Substitutions in a minibinder against a phage tail terminator protein

The target is a phage tail terminator family protein from Lactococcus.

Target sequence: MTALIENICTTFKQIFPNTPAVTELSNDGSFATPLLFVTQQPSQFPRKLGNELMRTSNFDVAYFVDVDSNNLATLSAAGEKIMAEFNMIVDENLKPYAQVINPDWSITDKVGHCTFSVIQRMQDGTSEERFSEGNLDINGGIKK

Starting binder sequence: MSLRYEIRIYRGKTTKGEKFLYAIVKIFDGNNNEIKQFSVFQEGDDIEKALEKAKKKAEKVIKELQ

Computed backbone of the complex, before any changes:
Amino acid sequence: MTALIENICTTFKQIFPNTPAVTELSNDGSFATPLLFVTQQPSQFPRKLGNELMRTSNFDVAYFVDVDSNNLATLSAAGEKIMAEFNMIVDENLKPYAQVINPDWSITDKVGHCTFSVIQRMQDGTSEERFSEGNLDINGGIKK
Amino acid sequence: MSLRYEIRIYRGKTTKGEKFLYAIVKIFDGNNNEIKQFSVFQEGDDIEKALEKAKKKAEKVIKELQ
């Protein structure tokens, strides 16, 4: 895991100091609400910008809250706060680390999702692995 | 291009102990590159129901990618 994803978690902890922000969910048990779950989405191939190779990394932050009559209201308020405050990713010392690109908030199936991108300079072209571990793996194939 | 998908199901619990399932679906191209990721939420703890919901969405998404 790179410093970027750790800094995303740190940044969300500034916005929601009473909500854990994690990059992995429990393998053997269950996770509890409230929770912020950060995952990296598929990214584009790196592109040149001038004489530097640049990578766009895409992320989803899922926000889990209790599933009750206030679920939509709680998620809507969280989305307003995220869209107002989530502009810059900070490091562990709370110094600017990376700009948030095209943040968007949506609520799907009682879960809130903040999607966004980060553009970073690549030093050696090595990509961070994007695969995360889970409790259950179920493979299905569809030929096309 | 032949597309395949992978489903991982996680268990969640509310502060009142109410169970739910969260399925993460990843779609891969013929070179094993992940090209799409999405999720499905299911109230309760019925794994088969969550799996069916995730499979239906995966098949729909694959149609849209082609």

Every structure and binding outcome here comes from prediction rather than measurement.

1. The first trial changes binder tyrosine 10 to phenylalanine, in strand 1, where the ring rests against target Leu25. For this binder, the substitution is predicted to be binding-neutral. Phe10 keeps that contact, and binder Arg8 gains a hydrogen bond to target Asn27. The hydroxyl appears dispensable, but without a clear gain the starting design remains the current lead.

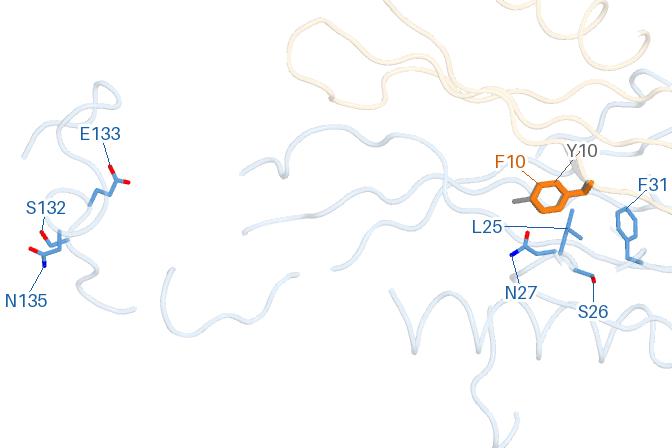
Tyrosine 10 to phenylalanine near target Leu25 and Phe31, with the old side chain gray, the new one orange and target residues blue. Dashes in these pictures mark polar contacts in a single prediction; a bond that most other predictions lack is treated as absent in the text.

2. Tyrosine 10 to phenylalanine is now paired with glycine 12 to alanine. In the same strand as Tyr10, Gly12 only grazes target Ser30 and Phe31. The predicted outcome is a large loss of binding. Ala12 presses on Phe31, Phe10 additionally reaches target Gly29, and the binder shifts. Since Phe10 alone is neutral, the alanine is the likely cause, perhaps by disturbing the close approach of the two backbones.

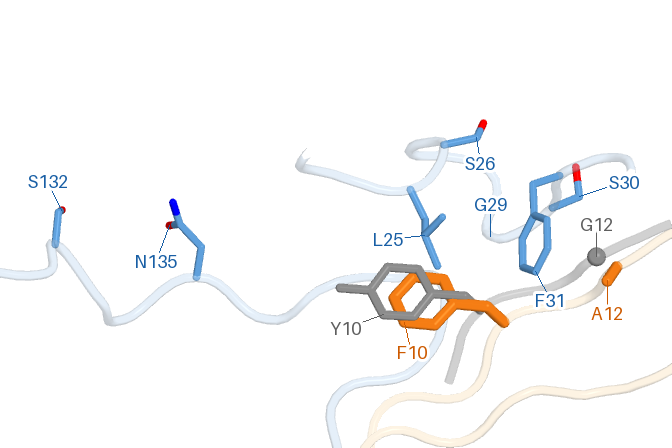
Tyrosine 10 to phenylalanine and glycine 12 to alanine, near target Leu25, Gly29, Ser30 and Phe31.

3. This trial changes lysine 13 to tyrosine. The main chain of Lys13, in strand 1, hydrogen-bonds to the main chain of target Phe31 and Thr33. As modelled, the substitution is a loss for binding. Tyr13 preserves those bonds and adds packing against target Ser30, so the contacts do not explain the decline.

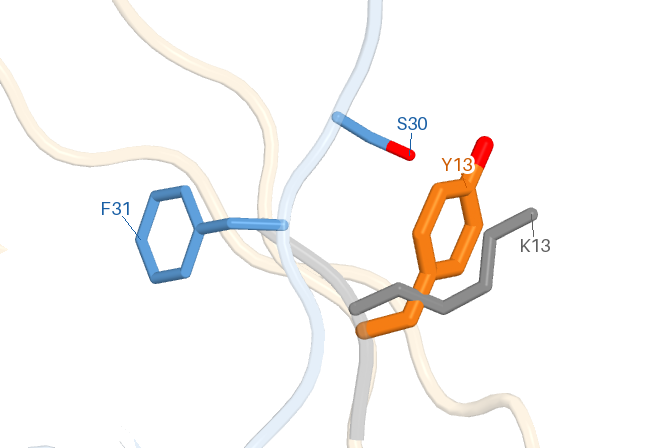
Lysine 13 to tyrosine, beside target Ser30 and Phe31.

4. Lysine 26 to tyrosine, in strand 2, accompanies leucine 51 to alanine, in the helix. Lys26 has no lasting target contact, and Leu51 just brushes target Ile138. With both substitutions, the current lead is predicted to be outperformed. Neither new residue steadily touches the target, but the binder repositions and its Gln37 gains a hydrogen bond to target Gln41. The benefit may be indirect and cannot be assigned to either substitution. Both are carried forward.

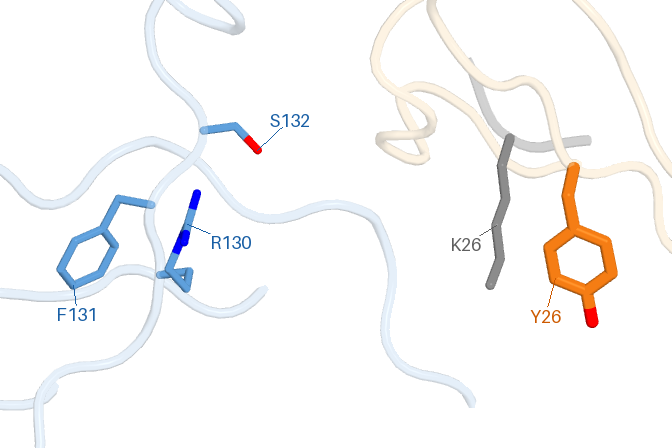
Lysine 26 to tyrosine, with target Arg130, Phe131 and Ser132.

5. Tyrosine 10 to phenylalanine returns, with glutamate 18 to glutamine in strand 2. Tyr10 now lies against target Leu25 and Phe31, while Glu18 skims target Val67. Predicted affinity stands level with that of the current lead. Phe10 keeps only the Leu25 contact, and Gln18 remains peripheral. Neither the hydroxyl nor the charge seems important, and neither substitution is kept.

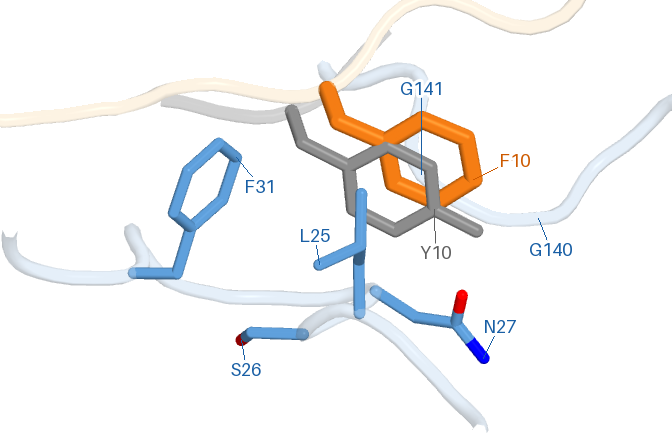
Tyrosine 10 to phenylalanine, near target Leu25, Asn27 and Phe31.

6. The next substitution is lysine 53 to glutamine, at a helix position that forms a salt bridge with target Asp109. Relative to the current lead, predicted binding persists essentially unchanged. Gln53 makes no steady contact and the binder moves, so the lead stays. The bridge probably contributes little, as is common for ion pairs that compete with water.

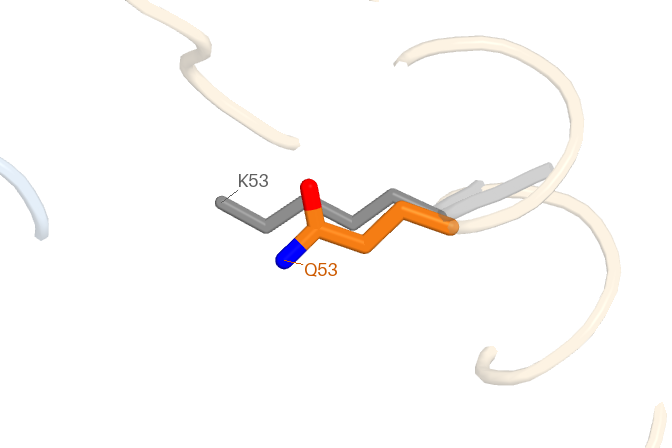
Lysine 53 to glutamine, with the old binder laid onto the new pose and no target residue close enough to draw.

7. Glycine 12 to leucine is combined with isoleucine 35 to phenylalanine, in strand 3. Gly12 lightly touches target Ser30 and Phe31, and Ile35 does likewise with target Pro42. For this binder, the pair is predicted to hinder binding severely. Phe35 stays marginal, while Leu12 meets target Leu25, Phe31 and Phe64. The binder shifts, its Arg11 loses a backbone bond to Phe31, and its Phe20 leaves that ring. The leucine plausibly disrupts the strand pairing, although it is not tested alone.

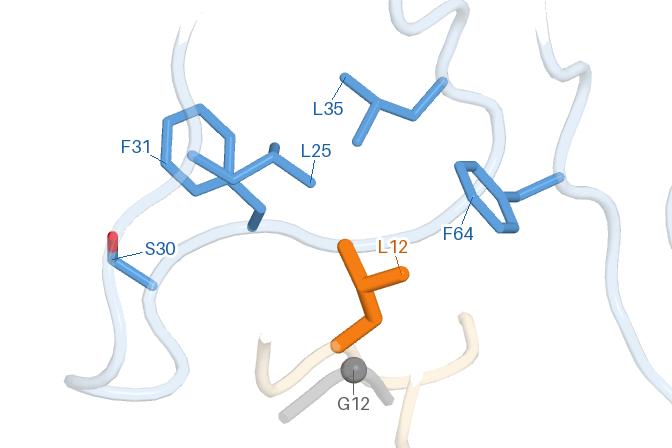
Glycine 12 to leucine, among target Leu25, Phe31, Leu35 and Phe64.

8. This trial changes aspartate 29 to isoleucine, in a binder loop without persistent target contact. The computed outcome is no real change in binding. Ile29 also finds no partner, and the hydrogen bond from binder Gln37 to target Gln41 disappears. A hydrophobic side chain presumably offers little with nothing to cover, and it is not retained.

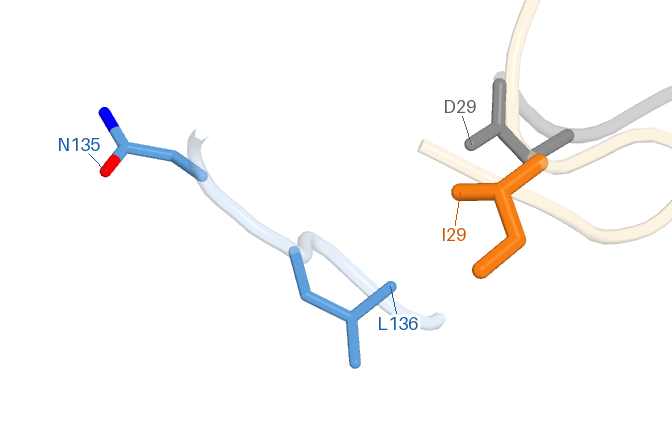
Aspartate 29 to isoleucine, with target Asn135 and Leu136.

9. Here the substitution is tyrosine 22 to lysine, in strand 2, where the ring packs against target Phe37 and Phe64. By prediction, this is a major loss for binding. No reliable bound arrangement emerges, so new contacts cannot be described. A flexible, charged chain is probably a poor replacement for a broad ring on this aromatic patch.

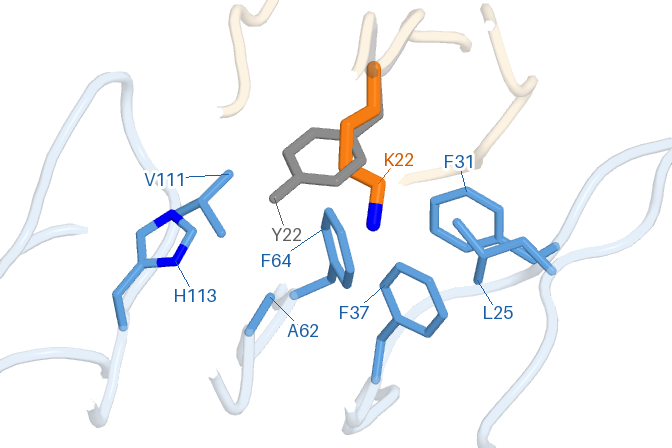
Tyrosine 22 to lysine, laid onto the earlier pose near target Phe37, Phe64 and Val111.

10. Arginine 11 to methionine comes with threonine 14 to lysine, both in strand 1. Arg11 touches target Ser30 and pairs its backbone with target Phe31, while Thr14 rests on target Asp66. The variant is expected to match the current lead, which stays. Met11 keeps its predecessor's contacts and adds a backbone bond to target Gly29. Lys14 hydrogen-bonds to the target Val67 backbone, and binder Lys16 forms a salt bridge with target Asp68. Losses in the shifted pose, including binder Phe41 against Val67, may cancel these gains.

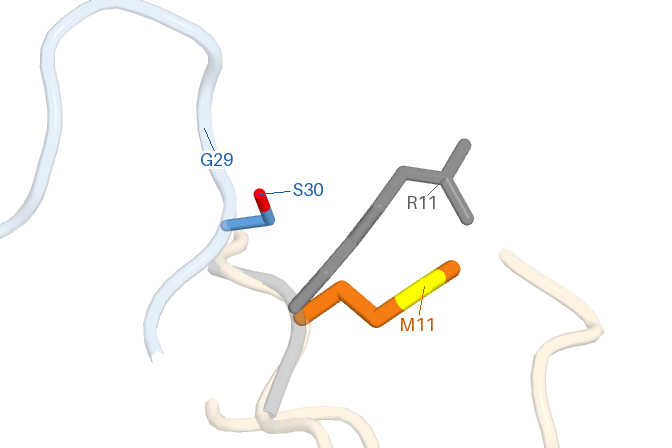
Arginine 11 to methionine near target Gly29 and Ser30, with the old binder laid onto the new pose.

11. The next trial changes phenylalanine 20 to proline, in strand 2, where the ring contacts target Phe31, Thr33 and Phe64. Predicted affinity stands far below that of the current lead. Pro20 hardly reaches target Val67, the binder shifts, and its Tyr22 leaves target Phe37. Proline removes both an aromatic surface and a backbone hydrogen-bond donor, so packing and strand geometry may suffer together.

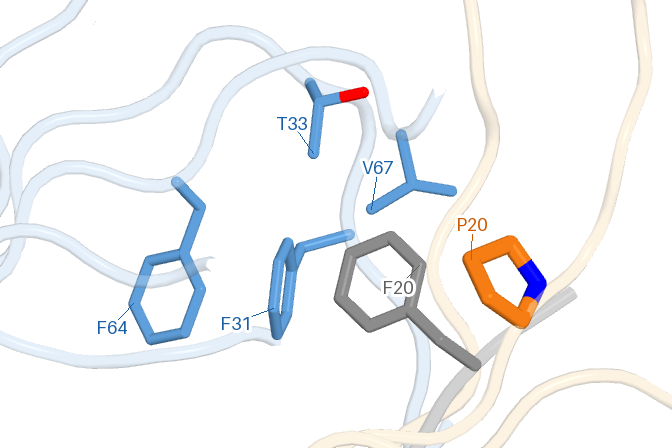
Phenylalanine 20 to proline, near target Phe31, Thr33, Phe64 and Val67.

12. Asparagine 33 to aspartate alters a binder loop residue that makes no consistent target contact. Relative to the current lead, modelled binding is about the same. Although the binder moves, Asp33 also stays free of the target. The added charge seems to have nothing to act on and is not adopted.

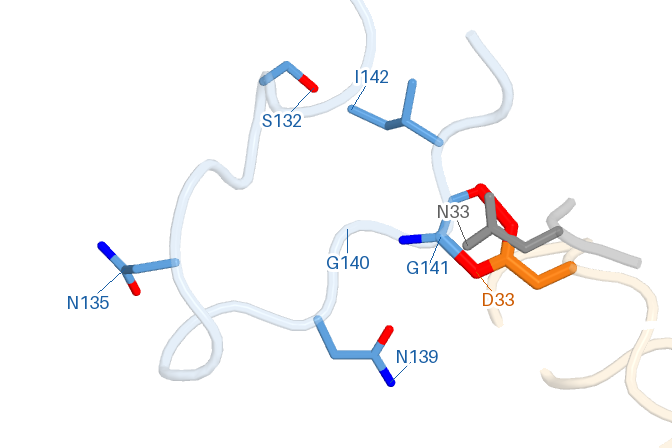
Asparagine 33 to aspartate, with target Ser132, Asn135 and Asn139.

13. This trial changes threonine 14 to aspartate, where strand 1 leans on target Asp66. For this binder, the substitution is predicted to help binding, and it joins the current lead. Despite the like charge of Asp66, Asp14 packs against it and target Thr33, and hydrogen-bonds to the target Val67 backbone. Binder Lys16 pairs with target Asp68, binder Phe20 reaches Val67, and binder Glu43 packs on target Lys110. The Lys14 variant shares the Val67 bond and the Asp68 pairing, so the advantage may lie in gaining them without giving up other contacts.

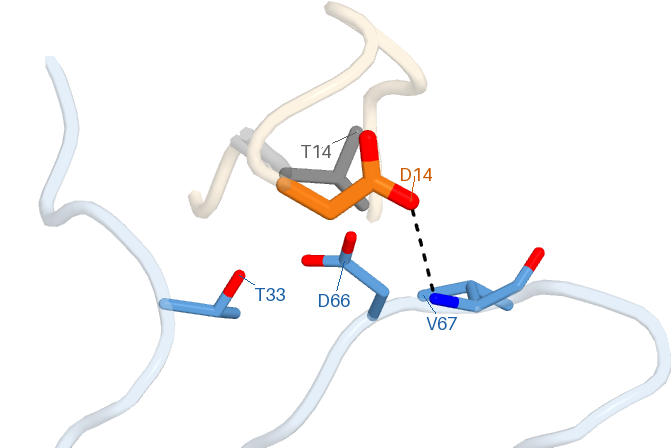
Threonine 14 to aspartate, beside target Thr33, Asp66 and Val67.

14. Glycine 12 to phenylalanine is tried with lysine 36 to glutamine, in strand 3. Gly12 sits just within reach of target Ser30 and Phe31, and Lys36 of target Pro42. The predicted outcome is a loss of binding. Gln36 remains peripheral, while Phe12 contacts target Phe31, Leu35 and Phe64. As the binder shifts, its Tyr10 leaves target Leu25 and its Phe20 leaves Phe31. A side chain at position 12 again seems to displace its neighbours, though Gln36 may share responsibility.

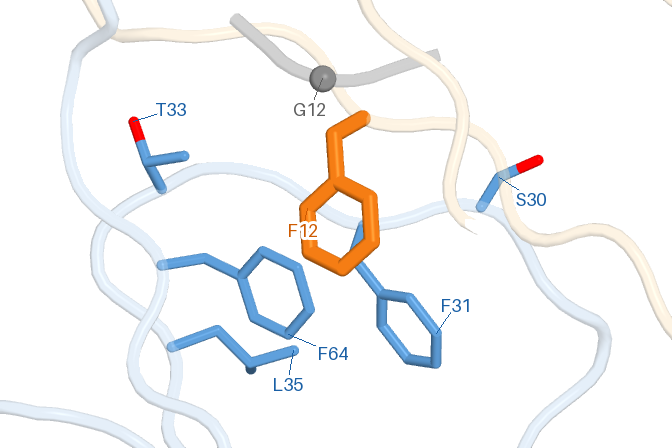
Glycine 12 to phenylalanine, among target Phe31, Leu35 and Phe64.

15. Tyrosine 22 to aspartate replaces a ring that now contacts target Phe37, Phe64 and Val111. As computed, the substitution is a heavy loss for binding. The model finds no convincing placement for the binder. A short carboxylate probably cannot cover this nonpolar surface, and it would be costly to bury.

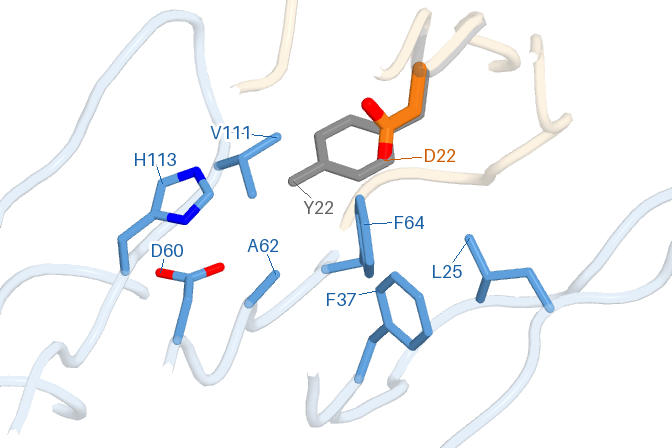
Tyrosine 22 to aspartate, laid onto the earlier pose near target Phe37, Asp60, Phe64 and Val111.

16. Lysine 36 to glutamine is next combined with glutamine 37 to histidine, also in strand 3. Lys36 grazes target Pro42, while Gln37 hydrogen-bonds to the target Gln40 backbone and to target Gln41, against which it also packs. The current lead is predicted to remain the better binder. Gln36 stays at the margin, and His37 bonds to target Thr39 and, through its backbone, to Gln41. The lost Gln40 bond may matter, but neither substitution is isolated.

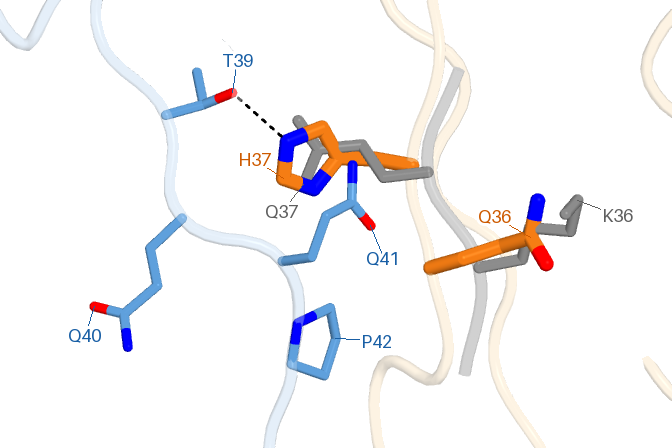
Glutamine 37 to histidine and lysine 36 to glutamine, along target Thr39, Gln40, Gln41 and Pro42.

17. This trial changes tyrosine 22 to valine, again at the contact with target Phe37, Phe64 and Val111. Predicted affinity stands far below that of the current lead. Val22 touches target Phe31 and Phe64 in a shifted pose, binder Phe20 loses Phe64, and binder Asp14 loses its bond to target Val67. Taken with lysine and aspartate, this suggests that the site needs the ring's size and shape as well as its nonpolar character.

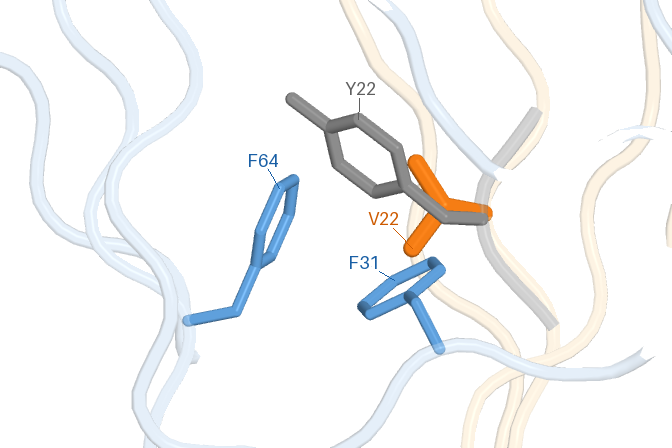
Tyrosine 22 to valine near target Phe31 and Phe64, with the old binder laid onto the new pose.

18. Lysine 13 to leucine alters a residue whose backbone pairs with target Phe31 and Thr33. Relative to the current lead, predicted binding deteriorates sharply. No dependable complex is obtained. Leucine could in principle make the same backbone bonds, so, as with tyrosine, the contacts leave the result unexplained.

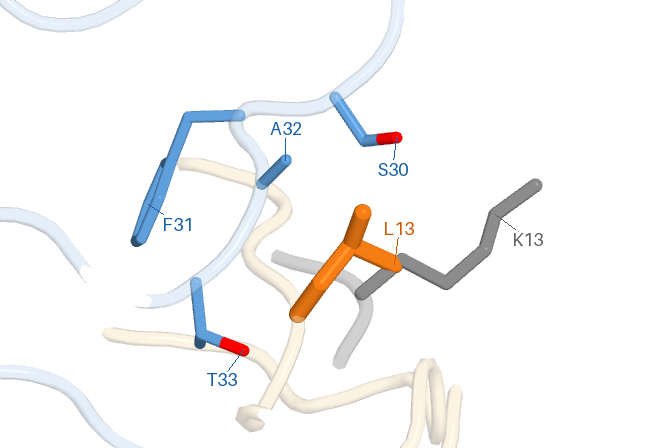
Lysine 13 to leucine, laid onto the earlier pose beside target Ser30, Phe31, Ala32 and Thr33.

The best design is that of trial 13, carrying threonine 14 to aspartate, lysine 26 to tyrosine and leucine 51 to alanine. Its interface is modelled with confidence, and it is predicted to bind far better than the starting design.

Final binder sequence: MSLRYEIRIYRGKDTKGEKFLYAIVYIFDGNNNEIKQFSVFQEGDDIEKAAEKAKKKAEKVIKELQ

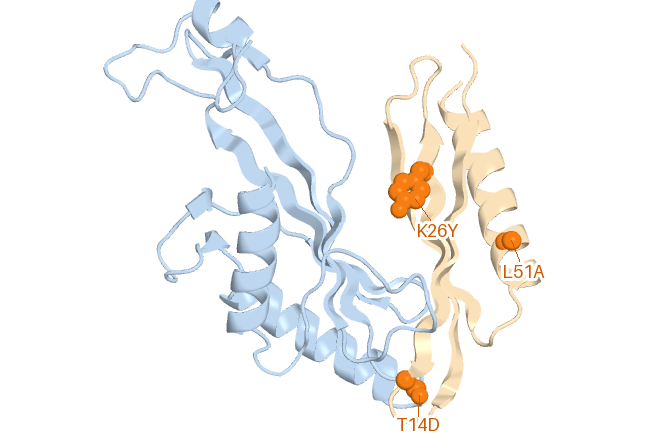
The final complex, with the target pale blue, the binder pale orange and the side chains that differ from the start as orange spheres.

The predictions favor a binder that pairs its first strand with the backbone of target Phe31 and Thr33 and covers the adjoining aromatic patch with rings. Binder Tyr22 lies on target Phe37, Phe64 and Val111, and binder Phe20 on target Phe31, Thr33, Phe64 and Val67. Within the pairing strand, glycine is favored at 12, lysine at 13 and aspartate at 14, while position 10 accepts tyrosine or phenylalanine against target Leu25.

Around this centre, the favored design holds target Asp66 with Thr15, Asp68 with Lys16, and Gln40 and Gln41 with Gln37. Binder Phe41 and Glu43 meet target Val67 and Lys110, although neither is varied, and the salt bridge of binder Lys53 appears optional. The predictions argue against charged or small residues at binder position 22, proline at 20, tyrosine or leucine at 13, and probably any side chain at 12, even one that adds contacts.